The target is an OmpR/PhoB-type domain-containing protein from Roseateles, and the sequence shown may cover just one domain. Domains of this family typically bind DNA. The binder's site is a largely nonpolar helix face, with arginines along it and in the neighboring loops.

Target sequence: MFIAVPPRHAAFLPTGQEAGSRADPPLRPSVPFSDACWRFGECMVRPACRDIVVSGQSRHLQPRPFDLLVHLIEHRDRVVSADELLDVVWGEQDVQPGALAMAIARIRAVLHGALPPSAEVIRTYHRVGYRFVAALD

The starting design is a 94-residue minibinder: NDDSDNFDYYLDLLEKAFHRLQELVEIALKKMGFKKKDKEEILDYVTEAFEKHFLRYYFKIENADSEKQRELVKEFIRDFLDDTLEYAIKILKQ

The predicted pose of the binder on its target:
């Protein structure tokens, strides 16, 4: 008998924010919204608006470094390889190895002050890749 | 005269220059007979030195007018190169 493929719900479930009185289940929907606002320390990143605010001040980040930051935040559960980052952000173009390191340097500068000086936002894994390590609020 | 356009221009120039420097350093280290692990350590230091001084200068350059931006870029380059040269001298004495 049975049991049958469980039906998938429609693409979106209501958030559980209104029902915070229950024990932890049900959890919030596992699918993040593309319009999400990411917050960590004194920083807010809005990917759809391509917006970065640190300590209440808007800061400019160039398009490719911004896309790199977004990808790192979206995949913060793992070290993201240099090859993957080059593929995702620069595509199939022949890209000089220094381009990734420079993009990371721009991100780190723009996010400066988001966390205390002793804390990292992005961690380097030499000859492997990078990981976003700040705790999202 | 839009100072933010000058800032992006300097960032793009520095990116290209840094990449060329890393290529030249790698070629020089290969010709000097450095082993792979030692070459990687030296190249990692060059990158880390660049990032350290880049962070120190980033907002100073961004917030400056165009004349001061040029002066600050020169100071950044000097500090970075001095740091890298001191490291290279230390390694060569060993």
């Amino acid at each position: 008998m049975f049991i049958a493929v469980p039906p998938r719900h429609a693409a979106f479930l209501p958030t559980g924010q209104e029902a915070g009185s229950r024990a932890d289940p049900p959890l919030r929907p596992s699918v993040p919204f593309s319009d999400a606002c990411w917050r960590f320390g004194e920083c807010m990143v809005r990917p759809a608006c391509r917006d970065i605010v640190v300590s209440g001040q808007s800061r400019h980040l160039q398009p490719r470094p911004f896309d790199l930051l977004v990808h790192l935040i979206e995949h913060r559960d793992r070290v993201v390889s240099a090859d993957e980052l080059l593929d995702v952000v620069w595509g199939e173009q022949d890209v000089q190895p220094g381009a990734l390191a420079m993009a990371i340097a721009r991100i780190r500068a723009v996010l400066h002050g988001a966390l205390p000086p002793s804390a990292e936002v992005i961690r380097t894994y030499h000859r492997v890749g990078y990981r976003f390590v700040a705790a999202l609020d | 005269n839009d100072d933010s356009d000058n800032f992006d221009y300097y960032l793009d120039l520095l990116e290209k220059a840094f990449h060329r420097l890393q290529e030249l350093v790698e070629i020089a280290l290969k010709k000097m007979g450095f082993k792979k692990k030692d070459k990687e350590e030296i190249l990692d230091y060059v990158t880390e030195a660049f990032e350290k001084h880049f962070l120190r200068y980033y907002f100073k350059i961004e917030n400056a007018d165009s004349e001061k931006q040029r002066e600050l870029v020169k100071e950044f380059i000097r500090d970075f190169l001095d740091d890298t040269l001191e490291y290279a001298i230390k390694i060569l004495k060993q």

All structures and binding outcomes here come from computation, and none is measured.

At the start, the binder's first helix meets target Q62, Q96, M102 and R106. Its second helix lays F50, F54, L55, Y58 and F59 along the target helix, while acidic side chains reach target R108, H126 and R127. Every mutation is in the binder, and each design is built on the best design so far.

The first design combines L to Y at position 11, Q to S at position 22, E to T at position 40 and Y to F at position 58. Its predicted affinity declines steeply. Binder L11 originally touches target R106, E40 pairs with target R127, and Y58 rests on target A109 and V110. The variant cannot be placed reliably, so no single cause is identifiable.

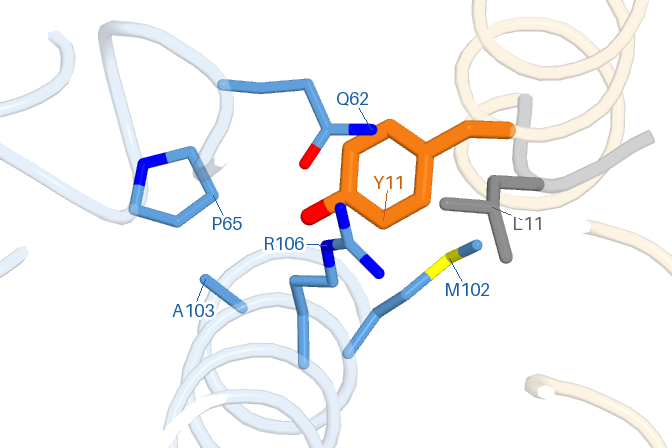
L to Y at position 11 near target Q62, M102 and R106, with the old side chain gray, the new one orange and target residues blue. Here and below, any dashes link polar atoms that lie close in one sampled model; the description keeps to bonds found in a majority of the models.

Following H to F at position 19 and L to P at position 55, predicted affinity decreases sharply from the best design so far. No dependable complex emerges. Phenylalanine cannot reproduce the hydrogen bond from binder H19 to target Q96, and proline probably distorts the second helix where it meets target A109 and H112.

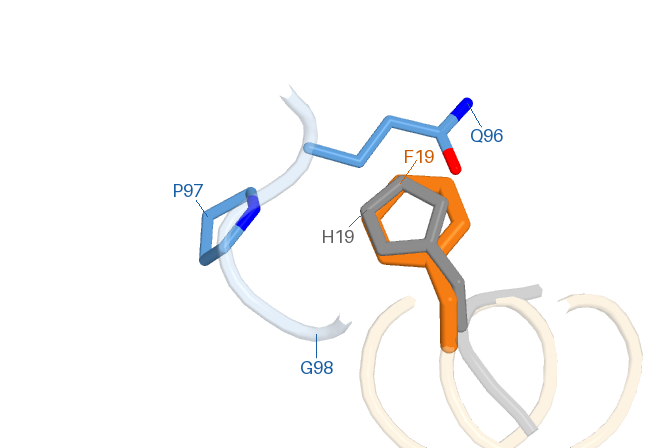
H to F at position 19, with the variant overlaid on the earlier pose beside target Q96, P97 and G98.

Against the best design so far, the variant with D to K at position 12 and E to V at position 48 loses heavily on computed affinity. Its binding geometry is uncertain. Lysine puts a positive charge where binder D12 pairs with target R106, and valine cannot make the hydrogen bond that binder E48 offers target H126.

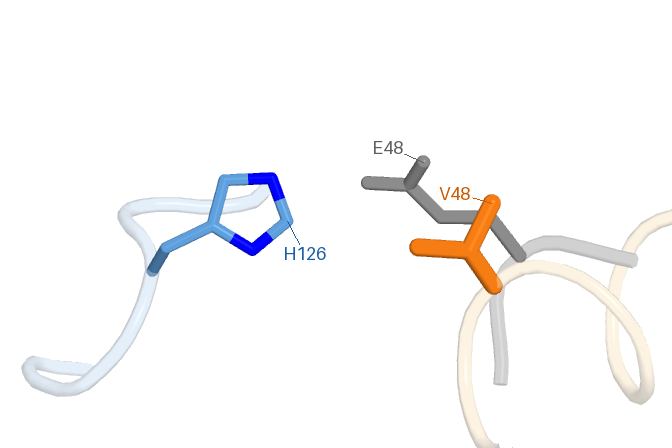
E to V at position 48 beside target H126.

For the design with E to R at position 51 and Y to I at position 58, expected affinity declines greatly. There is no trustworthy pose to inspect. Plausibly, arginine repels target R108, the salt-bridge partner of binder E51, while isoleucine covers target A109 and V110 less well than an aromatic ring.

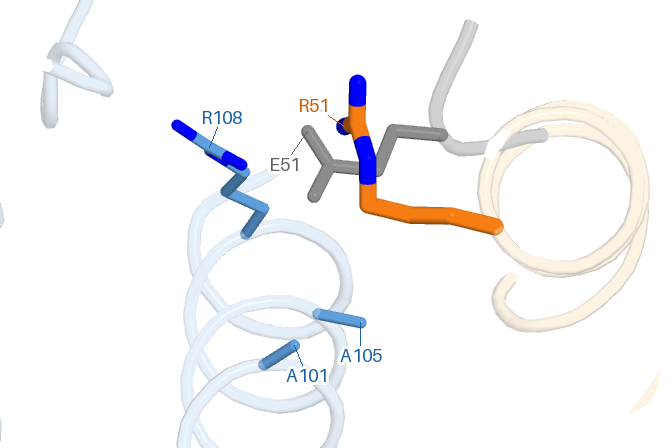
E to R at position 51 near target A101, A105 and R108.

After L to Y at position 11, D to E at position 12, E to K at position 48 and E to T at position 51, modelled affinity decreases steeply. The three original acids engage target R106, H126 and R108, respectively. The new contacts are unresolved, though a more positive binder face may suit this arginine-rich site poorly.

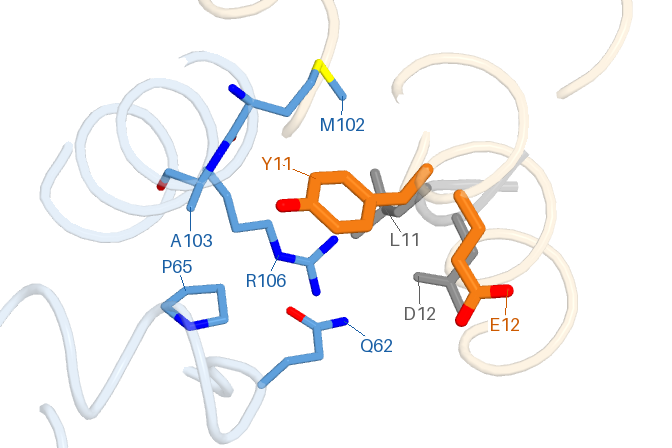
L to Y at position 11 and D to E at position 12 near target Q62, M102 and R106.

The design with D to G at position 12 and E to D at position 40 loses on predicted affinity. Binder D40 keeps the salt bridge to target R127, whereas G12 only grazes target R106. The missing charge pair or glycine's tendency to loosen a helix could contribute, but neither mutation is tested alone.

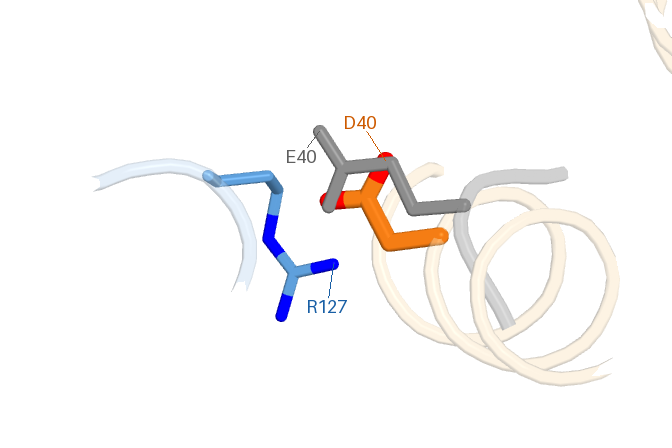
E to D at position 40 beside target R127.

With H to K at position 19 and F to I at position 59, computed affinity declines sharply. Binder K19 lies against target Q96 and G98 but lacks histidine's hydrogen bond. Binder I59 just brushes target R59 and A109, where phenylalanine covers both along with V110, which suggests that the smaller, branched side chain lacks the reach.

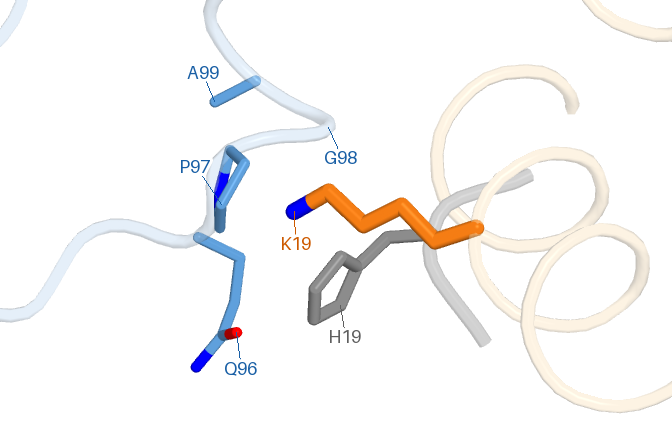
H to K at position 19 near target Q96, P97, G98 and A99.

Following E to S at position 51 and L to A at position 55, predicted affinity decreases greatly. Binder S51 holds target R108 by a hydrogen bond in place of a salt bridge, and A55 retains target A109 but not H112. Binder E48 trades its hydrogen bond to target H126 for contacts with target R108 and T124, apparently too little to offset the two shortened side chains.

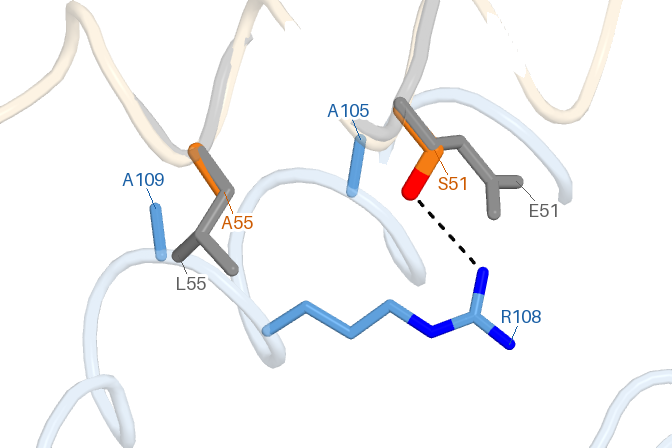
E to S at position 51 and L to A at position 55, with the old binder overlaid on the new pose near target A105, R108 and A109.

Against the best design so far, still the starting sequence, the variant with E to Y at position 15 and F to I at position 59 loses by a wide margin on expected affinity. It has no reliable placement. Tyrosine lacks the charge that pairs binder E15 with target R106, and I59 recurs in a large loss, though again with a companion mutation.

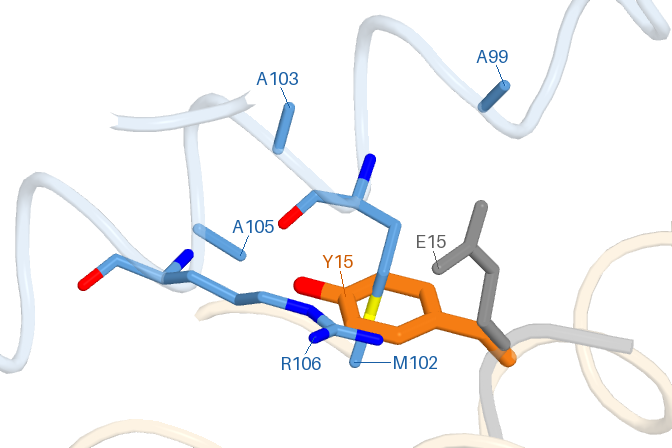
E to Y at position 15, with the variant overlaid on the earlier pose near target A99, M102 and R106.

For the design with H to N at position 19 and E to Q at position 51, predicted affinity improves. Binder N19 stays against target Q96 but now hydrogen-bonds to the backbone of target G98. Binder Q51 exchanges the salt bridge with target R108 for a hydrogen bond, adds one to the backbone of target A101 and rests on target A105. Binder F18 also gains contact with target A101. Amides can both donate and accept hydrogen bonds, which likely suits a helix whose small residues leave its backbone accessible. Both mutations are carried forward.

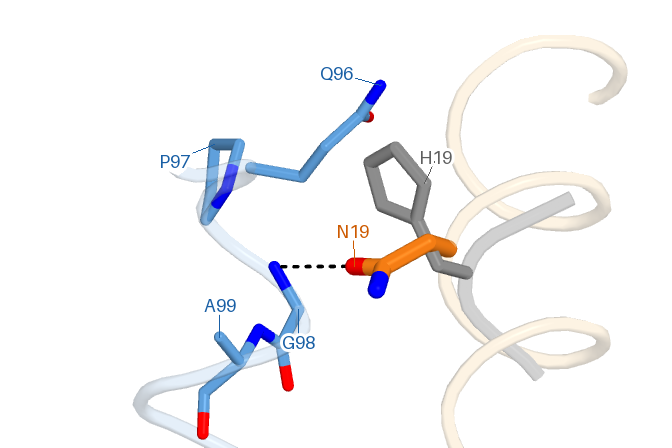
H to N at position 19 near target Q96, P97, G98 and A99.

After L to Y at position 11 and L to I at position 55, modelled affinity is roughly maintained. Binder Y11 touches target M102 and R106 just as leucine does, and I55 keeps target A109 while exchanging H112 for R108. The salt bridge from binder D12 to target R106 disappears without an evident net cost. Neither mutation is kept.

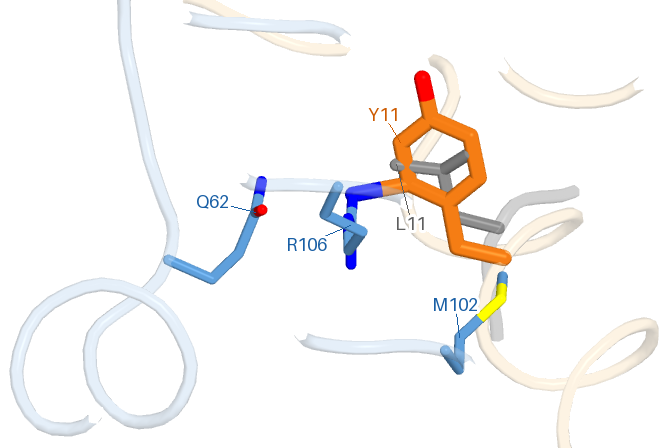
L to Y at position 11 beside target Q62, M102 and R106.

Against the best design so far, the variant with D to E at position 8 and L to M at position 11 wins on predicted affinity. Binder D8 only skims target Q62 by this stage, whereas E8 hydrogen-bonds to it and forms a salt bridge with target R106, which binder D12 releases. Binder M11 stays on target R106 but leaves M102. Glutamate's extra methylene plausibly brings both partners within reach, although the pair shares the credit. Both mutations are kept.

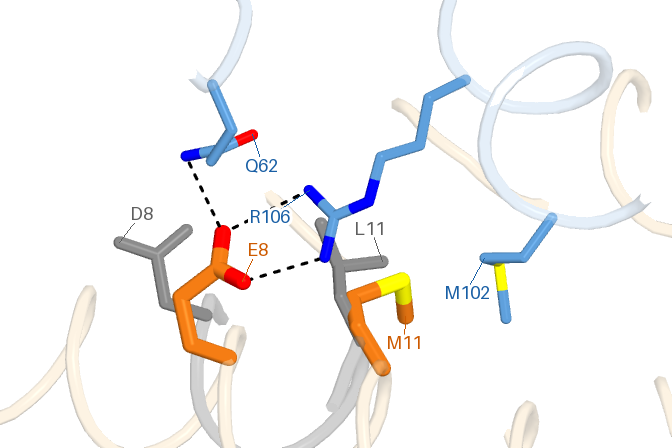
D to E at position 8 and L to M at position 11 near target Q62, M102 and R106.

With F to Y at position 7, E to T at position 8, N to S at position 19 and D to E at position 44, computed affinity declines steeply. Binder Y7 remains marginal, S19 keeps the bond to the target G98 backbone, and E44 adds hydrogen bonds to target H126 and R127. Binder T8, however, lets go of target Q62 and R106, a loss that may outweigh those additions.

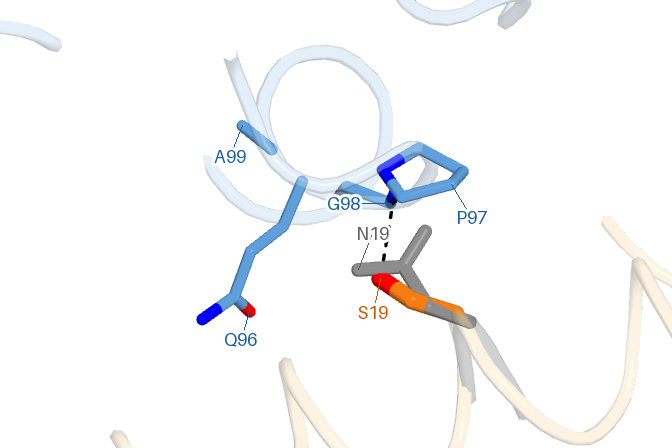
N to S at position 19 near target Q96, P97, G98 and A99.

Following N to D at position 6, E to N at position 40, L to V at position 55 and E to K at position 62, predicted affinity increases. Binder V55 sits on target R108 and A109 instead of A109 and H112, and binder F59 shifts from target A109 to V110. Binder N40 still touches target R127 but gives up the salt bridge, while binder positions 6 and 62 make no lasting target contact. A better seating of the second helix is possible, but the contacts do not clearly explain the gain. All four mutations are carried forward.

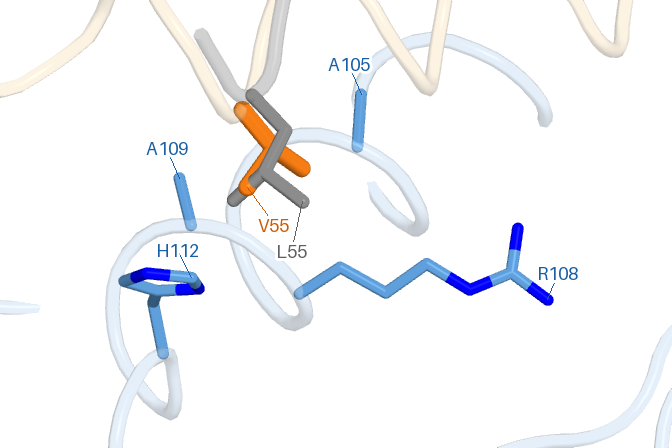
L to V at position 55 near target A105, R108, A109 and H112.

The design with R to K at position 20 and L to R at position 21 about ties with the best design so far on expected affinity. Neither position engages the target before or after, which probably explains the tie. Elsewhere, binder M11 picks up target M102 and binder N19 slips off target Q96. The mutations are not retained.

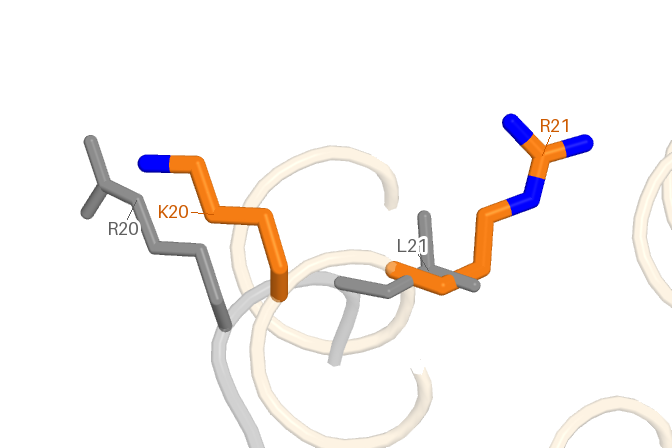
R to K at position 20 and L to R at position 21, with no target residue near enough to draw.

For the variant with E to R at position 8 and E to N at position 48, predicted affinity declines. Binder R8 holds neither target Q62 nor R106, and like charges may push it away from the latter. New hydrogen bonds from binder N48 to target H126 and from binder D3 to target Q62 apparently do not compensate.

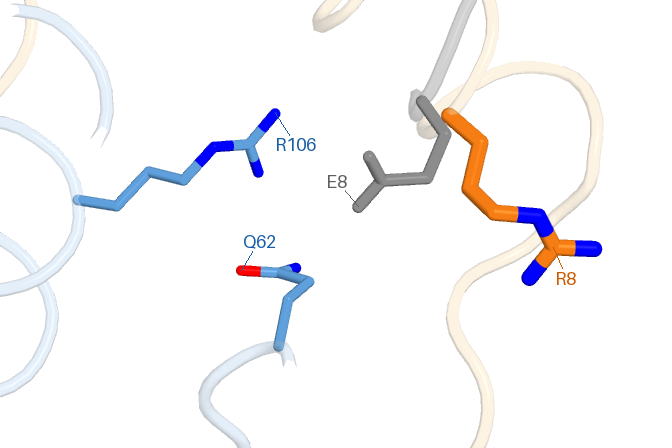
E to R at position 8 near target Q62 and R106.

After M to S at position 11, E to R at position 15, F to Y at position 18 and Q to E at position 51, modelled affinity decreases. Binder S11 replaces packing against target R106 with a hydrogen bond, R15 reaches the backbone of target P97, and Y18 keeps phenylalanine's contacts. Binder E51 regains the salt bridge to target R108 but loses the bond to the target A101 backbone. This fits a preference for an amide at 51 without isolating it.

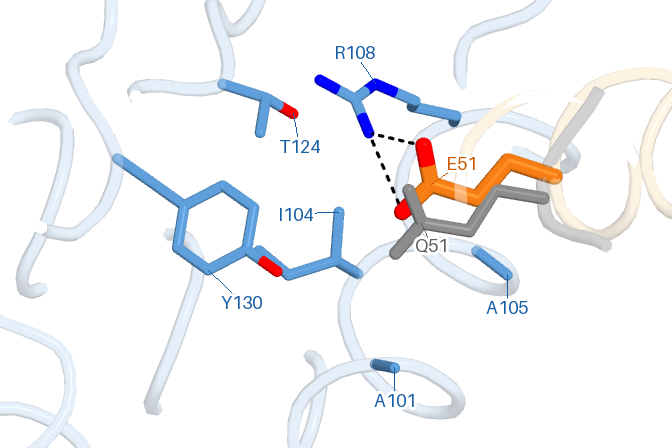
Q to E at position 51 near target A101, A105 and R108.

The best design overall carries D6, E8, M11, N19, N40, Q51, V55 and K62. Its predicted binding is far better than that of the starting design, and its interface is modelled with confidence.

Final sequence: NDDSDDFEYYMDLLEKAFNRLQELVEIALKKMGFKKKDKNEILDYVTEAFQKHFVRYYFKIKNADSEKQRELVKEFIRDFLDDTLEYAIKILKQ

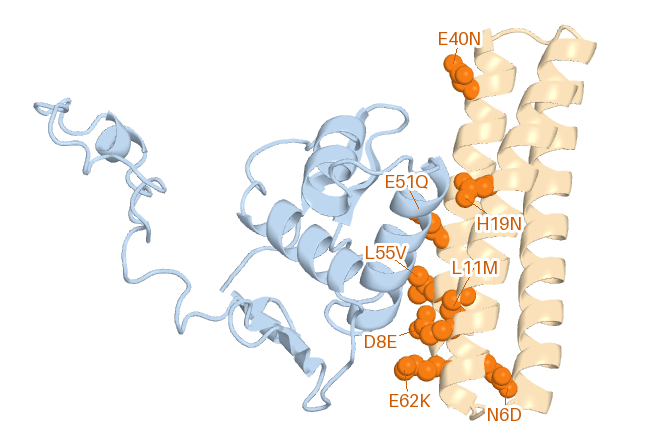
The final complex, with the target pale blue, the binder pale orange and side chains that differ from the start as orange spheres.

The predictions favor a binder that covers the target helix with aromatic rings: F18 on target G98 and A101, F50 and F54 around target M102, and Y58 and F59 around target V110. These are inherited from the start, and positions 50 and 54 are never varied. Beside them, binder position 55 suits a medium aliphatic side chain such as valine, and position 11 accepts a sizeable one lying against target R106.

Around this core, the favored polar groups are glutamate at binder position 8, spanning target Q62 and R106, and amides at 19 and 51, reaching the target backbone at G98 and A101. Binder D44 supplies a salt bridge to target R127, while the salt bridges from binder positions 12 and 40 appear dispensable.

Because the mutations always come in groups, each preference is an inference. With that caveat, the predictions argue against positive charges facing target R106 or R108, threonine at binder position 8, short side chains at 51, alanine at 55, isoleucine at 58 or 59, and glycine or proline within the contacting helices.